The target was a DUF1508 domain-containing protein, or possibly a single domain of one.

Target sequence: MANNKLTLTDTDGDYLEIEESTSPSEGVAFVRASSSGVYLTARQVRQLIDRLEPVAAPPATALDTFNDFPLGQVFQWSDDRSKRVKVSKSHYAVLSAHSGKPSVYEAADQLKDKAADRIKAVS

The starting design was a 69-residue minibinder: QSFTLTETDLAMIKAALLSAEEEGGDILIEPQPKGGKPPKRDLPEGDEYLADEDGNIIVRRYRRPPPPN

The predicted pose of the binder on its target:
């Protein structure tokens, strides 16, 4: 679906647009946005999540391990509410509450088979 | 302003949006200017935010101040 562009505006007239990149050497998505930022409502956040979701949701029949996750899967270990995202075959990032930058960690061998909860978009 | 995002950037933005949705409320997406200084903005009272590893696109999750009457 070329030009599957999503445009979001707020009540101040600020905007965010996202679409698939036409220059694959530069990345996978092209974003245009107001320099002052844009406030998104809960509905708009859901629209953006849905635009960013993979085509098919994975089945929720059993806990997965880190090795089972696709790139970009948001997950949490069963004993930790912190959200993490798979960023490579061997690494995940942790959402940081204080630095504004993610912390990236290698998944240790003993954790690669540990059960983890997927965090999915809810319809 | 415009940016091109990698798969890692999108994954981080998705994770931040899912966290914000779970907490409720509005979120601010505050893109970094291409080639310029990052926007100066103090972290608001409330929940935290995510920027990518390269300092592009900052997705901030915080309560929007109520509009003035």
């Amino acid at each position: 679906m070329a030009n599957n562009k999503l445009t979001l505006t707020d009540t101040d007239g600020d905007y965010l647009e996202i679409e698939e990149s036409t220059s694959p050497s530069e990345g996978v998505a092209f974003v245009r946005a107001s320099s002052s930022g844009v406030y998104l409502t809960a509905r708009q956040v859901r629209q953006l999540i849905d635009r960013l979701e993979p085509v098919a949701a994975p089945p929720a029949t059993a806990l997965d391990t880190f090795n089972d996750f696709p790139l970009g899967q948001v997950f949490q270990w069963s004993d930790d509410r912190s959200k993490r995202v798979k960023v490579s075959k061997s690494h995940y990032a942790v959402l940081s509450a204080h630095s504004g930058k993610p912390s990236v960690y290698e998944a240790a061998d003993q954790l690669k088979d540990k059960a983890a909860d997927r965090i999915k978009a809810v319809s | 302003q415009s940016f091109t995002l990698t798969e890692t950037d999108l994954a981080m933005i998705k994770a931040a949006l899912l966290s914000a949705e779970e907490e409720g409320g509005d979120i601010l997406i505050e893109p970094q200017p291409k080639g310029g200084k990052p926007p100066k903005r103090d972290l608001p009272e409330g929940d935290e935010y995510l920027a990518d590893e390269d300092g592009n696109i900052i997705v901030r999750r915080y309560r929007r101040p109520p509009p003035p009457n």

The site combined exposed strand edges with a largely hydrophobic surface. The binder's first strand paired with target residues V28 to A33, and its second with target V38 and L40. The binder's helix lay between the target's V45, I49 and L52 on one side and V85 and V87 on the other, with the target's charged R46 and E53 nearby. All structures and outcomes described here were computed, and none came from an assay. Each variant was compared with its parent, the best design at that point.

## Positions 3 and 4

F3→Y + T4→A left predicted binding about the same, and the parent was retained. Position 3 kept its backbone hydrogen bond to target V31, while A4 touched target F30 instead of E26 and G27. Strand pairing uses main-chain atoms, which may explain the tolerance.

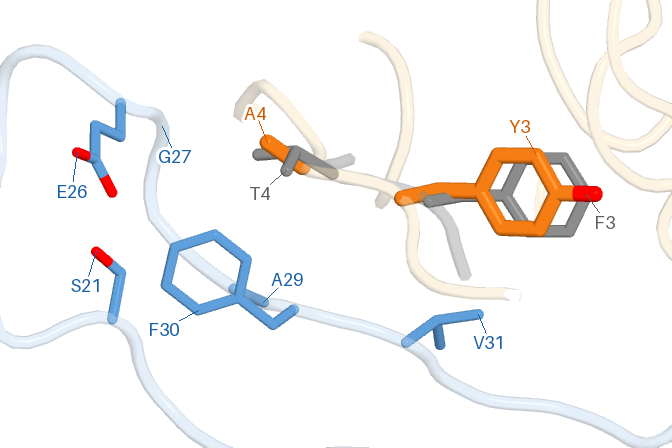
F3→Y + T4→A near target E26, G27, F30 and V31, with old side chains in gray, new ones in orange and target residues in blue. Only one of the repeated predictions is pictured each time, with dashes for its possible hydrogen bonds; the text follows the consensus of the predictions, so the two can differ.

## Positions 5 and 57

L5→E + I57→Y was far less likely to bind, by the model, and was discarded. L5 had paired with target V28 and A29 and rested against V31, which I57 only grazed. The variant could not be placed reliably. Burying a charge at position 5 was a plausible cause, although the bulkier Y57 could also have disturbed the binder's fold.

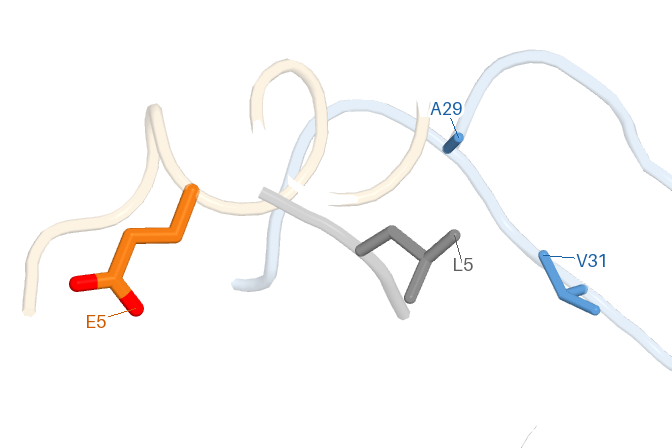
L5→E, overlaid on the earlier design's pose, beside target A29 and V31.

## Positions 18 and 64

L18→S + R64→G was predicted to diminish binding and was dropped. L18 had contacted target I49, and R64 had lain against target Y39. Both mutations removed side-chain surface, but the modelled complex was too uncertain to show which mattered.

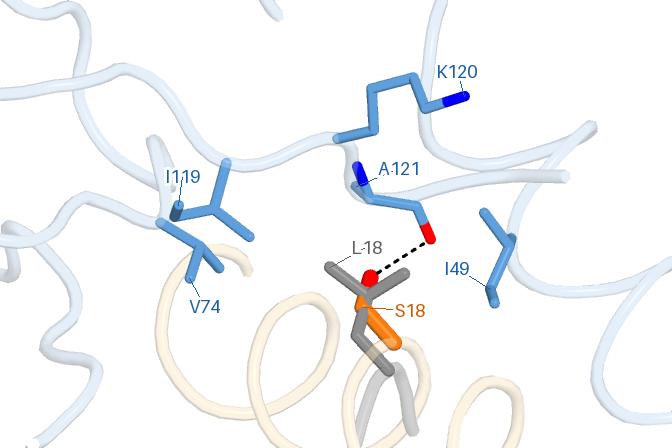
L18→S near target I49, V74 and A121.

## Positions 3 and 10

With F3→Q + L10→R, expected affinity hardly moved, so the parent stayed. Q3 preserved the backbone bond to target V31. L10 had touched target V28 and A29; R10 reached V28 and L52 and hydrogen-bonded to the backbone of target R51 and L52. Arginine's long aliphatic stem may have substituted for leucine.

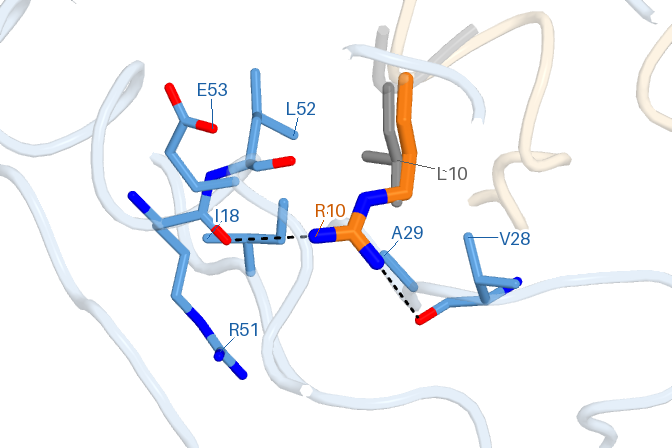
L10→R among target V28, A29, R51 and L52.

## Positions 21 and 62

E21→W + Y62→N ranked level with the parent and was not adopted. E21 had formed a salt bridge with target R46 and touched I49. W21 instead covered target A42, V45 and V122 and hydrogen-bonded to the A42 backbone, while N62 gave up the contact with target Y39. Gains and losses may have cancelled.

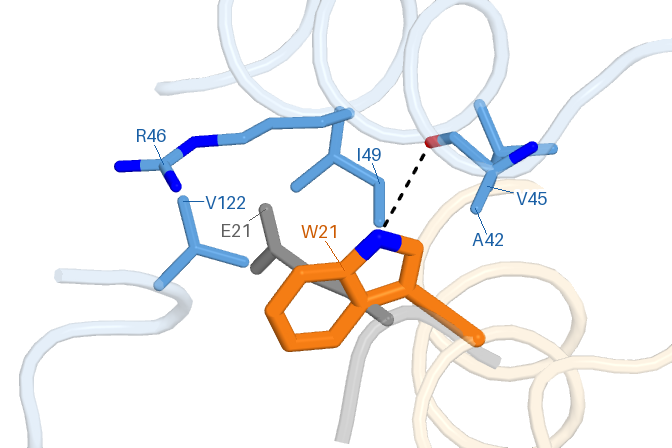
E21→W near target A42, V45, R46 and V122.

## Positions 1 and 11

Q1→E + A11→V made no appreciable difference to predicted binding and was set aside. E1 reproduced the backbone bond to target A33 and the contact with S35. V11 met target G72 more fully than alanine had, without evident benefit.

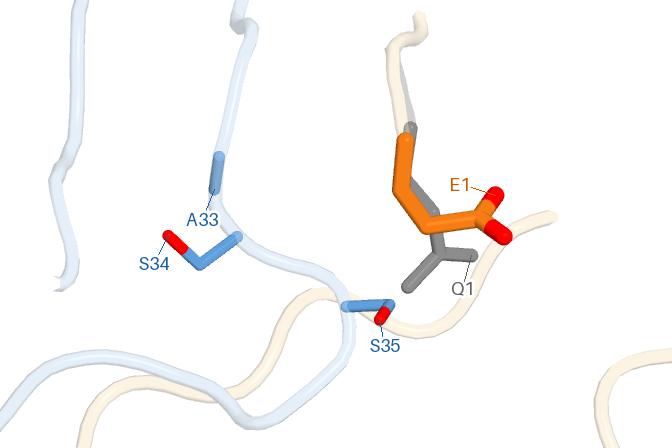
Q1→E beside target A33, S34 and S35.

## Positions 19 and 29

S19→Q + I29→F was predicted to boost binding and became the parent. S19 had only brushed target L95, whereas the longer Q19 hydrogen-bonded to the backbone of target S96 and H98. F29 kept the backbone bond to target V38 and extended its side-chain contacts from L40 to L16 and V38. Either the added polar reach or the fuller hydrophobic packing could have contributed.

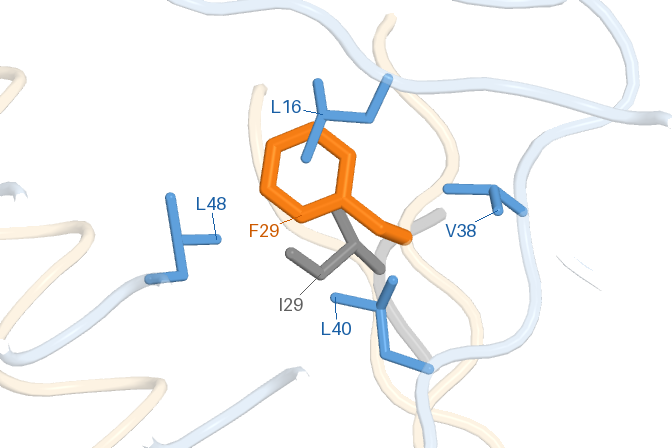
I29→F among target L16, V38, L40 and L48.

## Positions 27 and 31

Predicted binding was stronger with I27→W + P31→I, and both mutations were carried forward. W27 kept the backbone bond to target L40 but lost contact with V45, which the binder's F29 now touched in place of L16. Position 31 moved its contact from target A33 to V31. Isoleucine suits a strand better than proline, which lacks a backbone NH, though its contribution was not isolated.

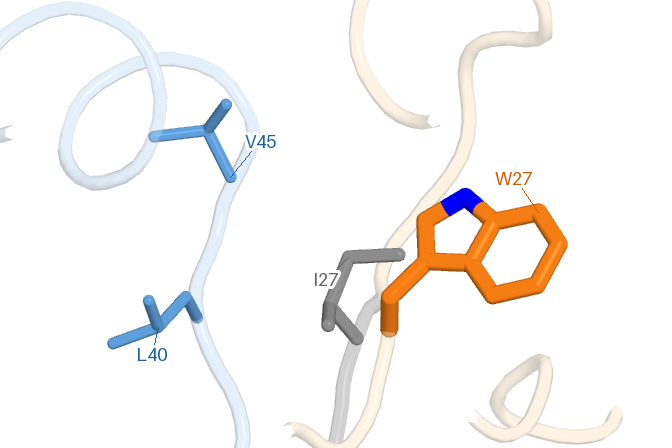
I27→W beside target L40 and V45.

## Positions 47 and 50

D47→N + L50→E left the ranking essentially unchanged, and the parent stood. D47 had lain against target P102, whereas N47 only skimmed the surrounding residues. Position 50 remained at the fringe of target V104. Both positions appeared peripheral.

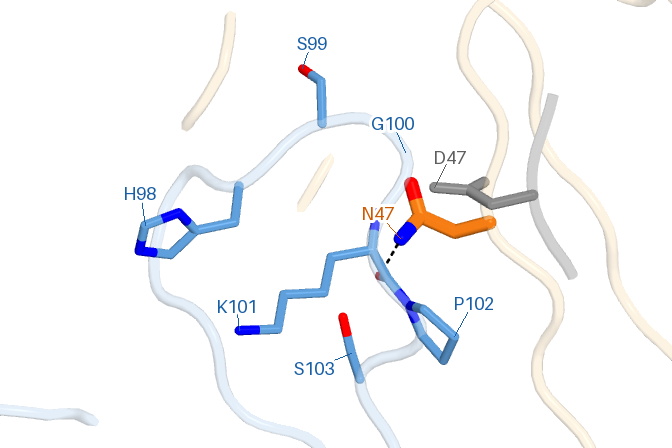
D47→N beside target residues H98 to S103.

## Positions 12 and 29

M12→T + F29→L was expected to reduce affinity and was rejected. M12 had contacted target V87 and V104, but the shorter T12 held neither. L29 kept the backbone bond to target V38 and the contact with L40, yet no longer reached V45. Both mutations thus thinned the hydrophobic interface.

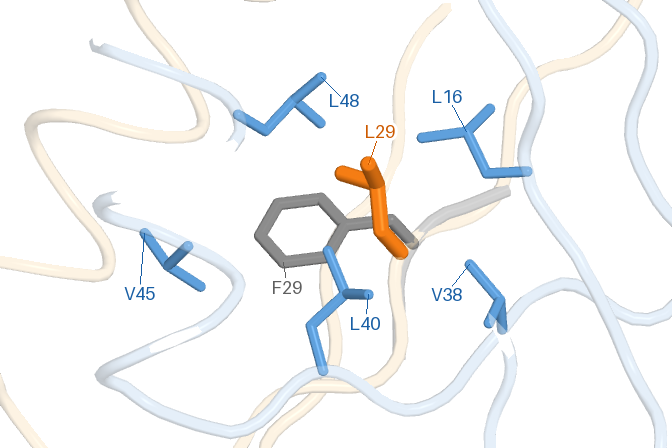
F29→L among target V38, L40 and V45.

## Positions 29 and 64

F29→L + R64→L also ranked lower and was not kept. L64 touched target Y39 as arginine had, while L29 again lost target V45. A new salt bridge between the binder's R41 and target D12 did not compensate. Two setbacks sharing F29→L suggested that the larger ring mattered, although it was never changed alone.

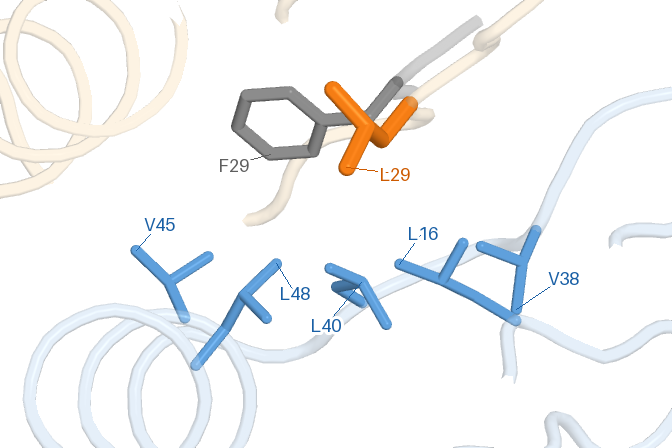
F29→L near target L16, L40, V45 and L48.

## Positions 18 and 21

Predicted binding was much weaker with L18→R + E21→M, which was discarded. R18 kept target I49 and formed a salt bridge with E53, but lost L95. M21 exchanged the salt bridge with target R46 and the contact with I49 for contacts with A42 and V45. The binder also moved, with F29 replacing W27 as the backbone partner of target L40. Since tryptophan had been tolerated at position 21, placing a charge at the hydrophobic position 18 seemed the likelier cause.

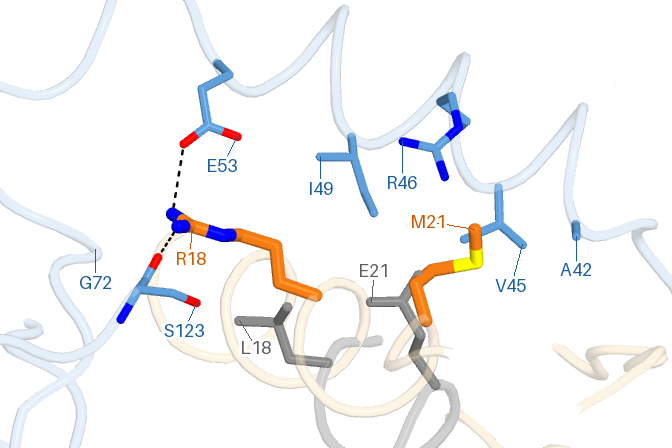
L18→R + E21→M near target V45, R46, I49 and E53.

## Positions 14 and 21

K14→V + E21→F ranked far lower, and the parent was kept. K14 had formed a salt bridge with target E53 and hydrogen-bonded to the G72 backbone, while E21 had paired with target R46. Neither replacement could form a salt bridge, and no dependable arrangement emerged. Losing both charge pairs may have left the helix poorly anchored.

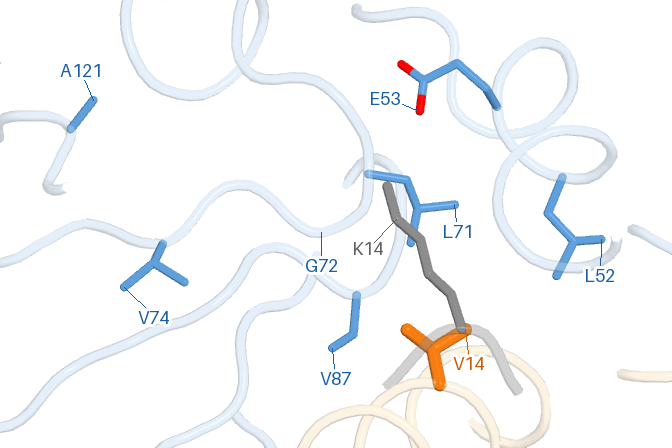
K14→V near target E53, L71 and G72.

## Positions 28 and 48

L28→I + E48→R was expected to enhance affinity and became the next parent. I28 touched only target Y39, where leucine had also met G37 and V38. R48 hydrogen-bonded to the backbone of target H98, whereas glutamate had made no lasting contact. The binder settled differently, bringing its L10 against target I49, L52 and E53. The gain could have come from the new bond, isoleucine's preference for strands, or this repositioning.

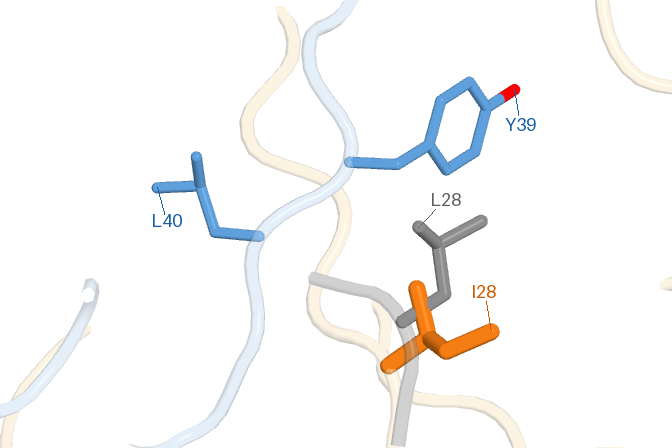
L28→I beside target Y39 and L40, with the old binder overlaid on the new pose.

## Positions 46 and 55

G46→V + G55→S was more likely to bind, by the model, and was carried forward. Neither glycine had engaged the target; V46 just grazed target G100, and S55 stayed clear. Contacts elsewhere were both gained and lost, and did not explain the result. Replacing flexible glycines may have steadied the binder's fold.

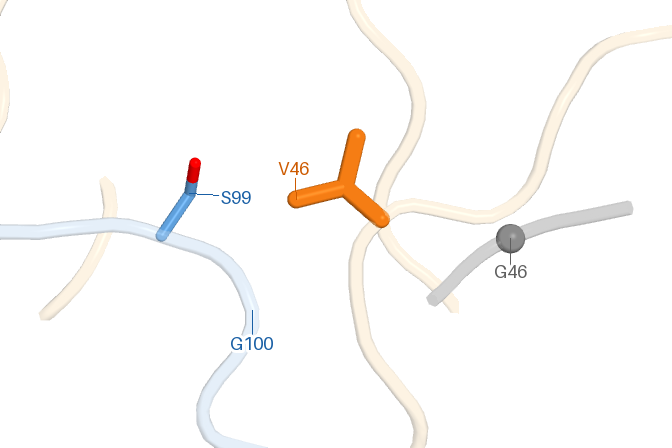
G46→V beside target S99 and G100.

## Positions 14 and 22

K14→R + E22→A was predicted to weaken binding and was dropped. R14 retained the salt bridge with target E53 and touched I49, but lost the bond to the G72 backbone. A22 could not maintain glutamate's salt bridge with target K83. Either loss might account for the decline.

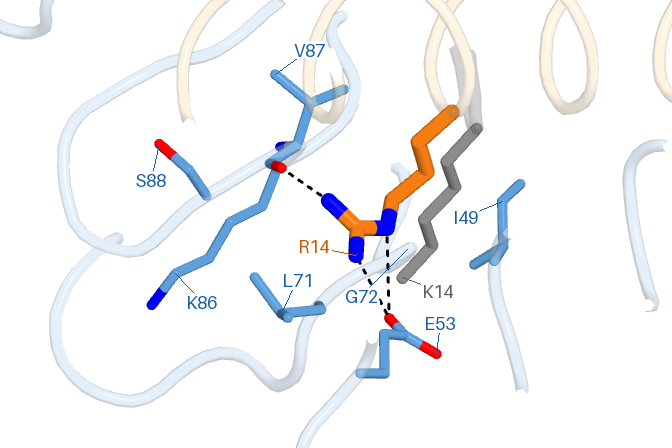
K14→R near target I49, E53 and G72.

## Positions 17 and 63

L17→Q + R63→K greatly reduced expected affinity and was rejected. L17 had nestled among target A42, V45, R46 and I49, whereas Q17 touched only V45 and I49. The salt bridge between the binder's E21 and target R46 also disappeared. Position 63 engaged the target in neither form, so a polar amide on this hydrophobic patch was the probable cause.

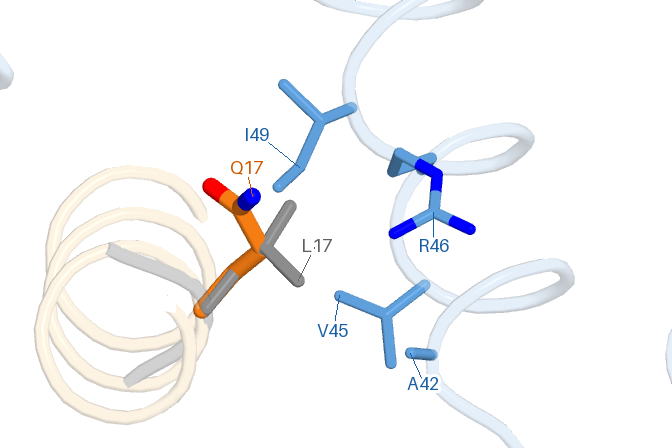
L17→Q among target A42, V45, R46 and I49.

## The final design

The best design carried S19→Q + I27→W + L28→I + I29→F + P31→I + G46→V + E48→R + G55→S. It ranked far above the start, with a confidently predicted interface.

Final sequence: QSFTLTETDLAMIKAALLQAEEEGGDWIFEIQPKGGKPPKRDLPEVDRYLADEDSNIIVRRYRRPPPPN

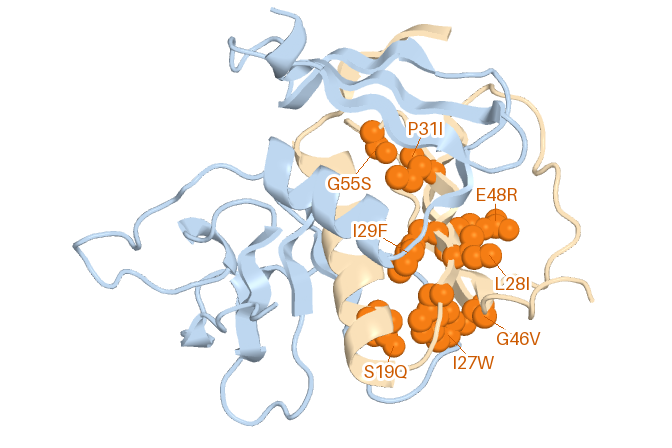
The final complex, with the target in pale blue, the binder in pale orange and side chains that differ from the start as orange spheres.

The predictions favored a binder that paired with both target strand edges. Binder positions 1, 3 and 5 bonded to the backbone of target A33, V31 and V28/A29, with side-chain latitude at 1 and 3. The second strand ended two residues along from its starting register, with F29 bonded to target L40 and I31 to V38. A large aromatic at 29 and β-branched residues at 28 and 31 accompanied better predicted binding.

Hydrophobic side chains appeared preferable at binder position 5, at 12 against target V87, at 17 against V45 and I49, and at 18 against L95 and A121. Around them, the model favored the binder's K14, E21 and E22 opposite target E53, R46 and K83, although tryptophan was tolerated at 21. Long hydrogen-bond donors at binder positions 19 and 48 appeared to suit the target's S96–H98 loop. Since mutations came in pairs, these preferences remained inferences, but the predictions argued against polar or charged residues at 5, 17 and 18, smaller side chains at 12 and 29, and stripping the helix of its salt bridges.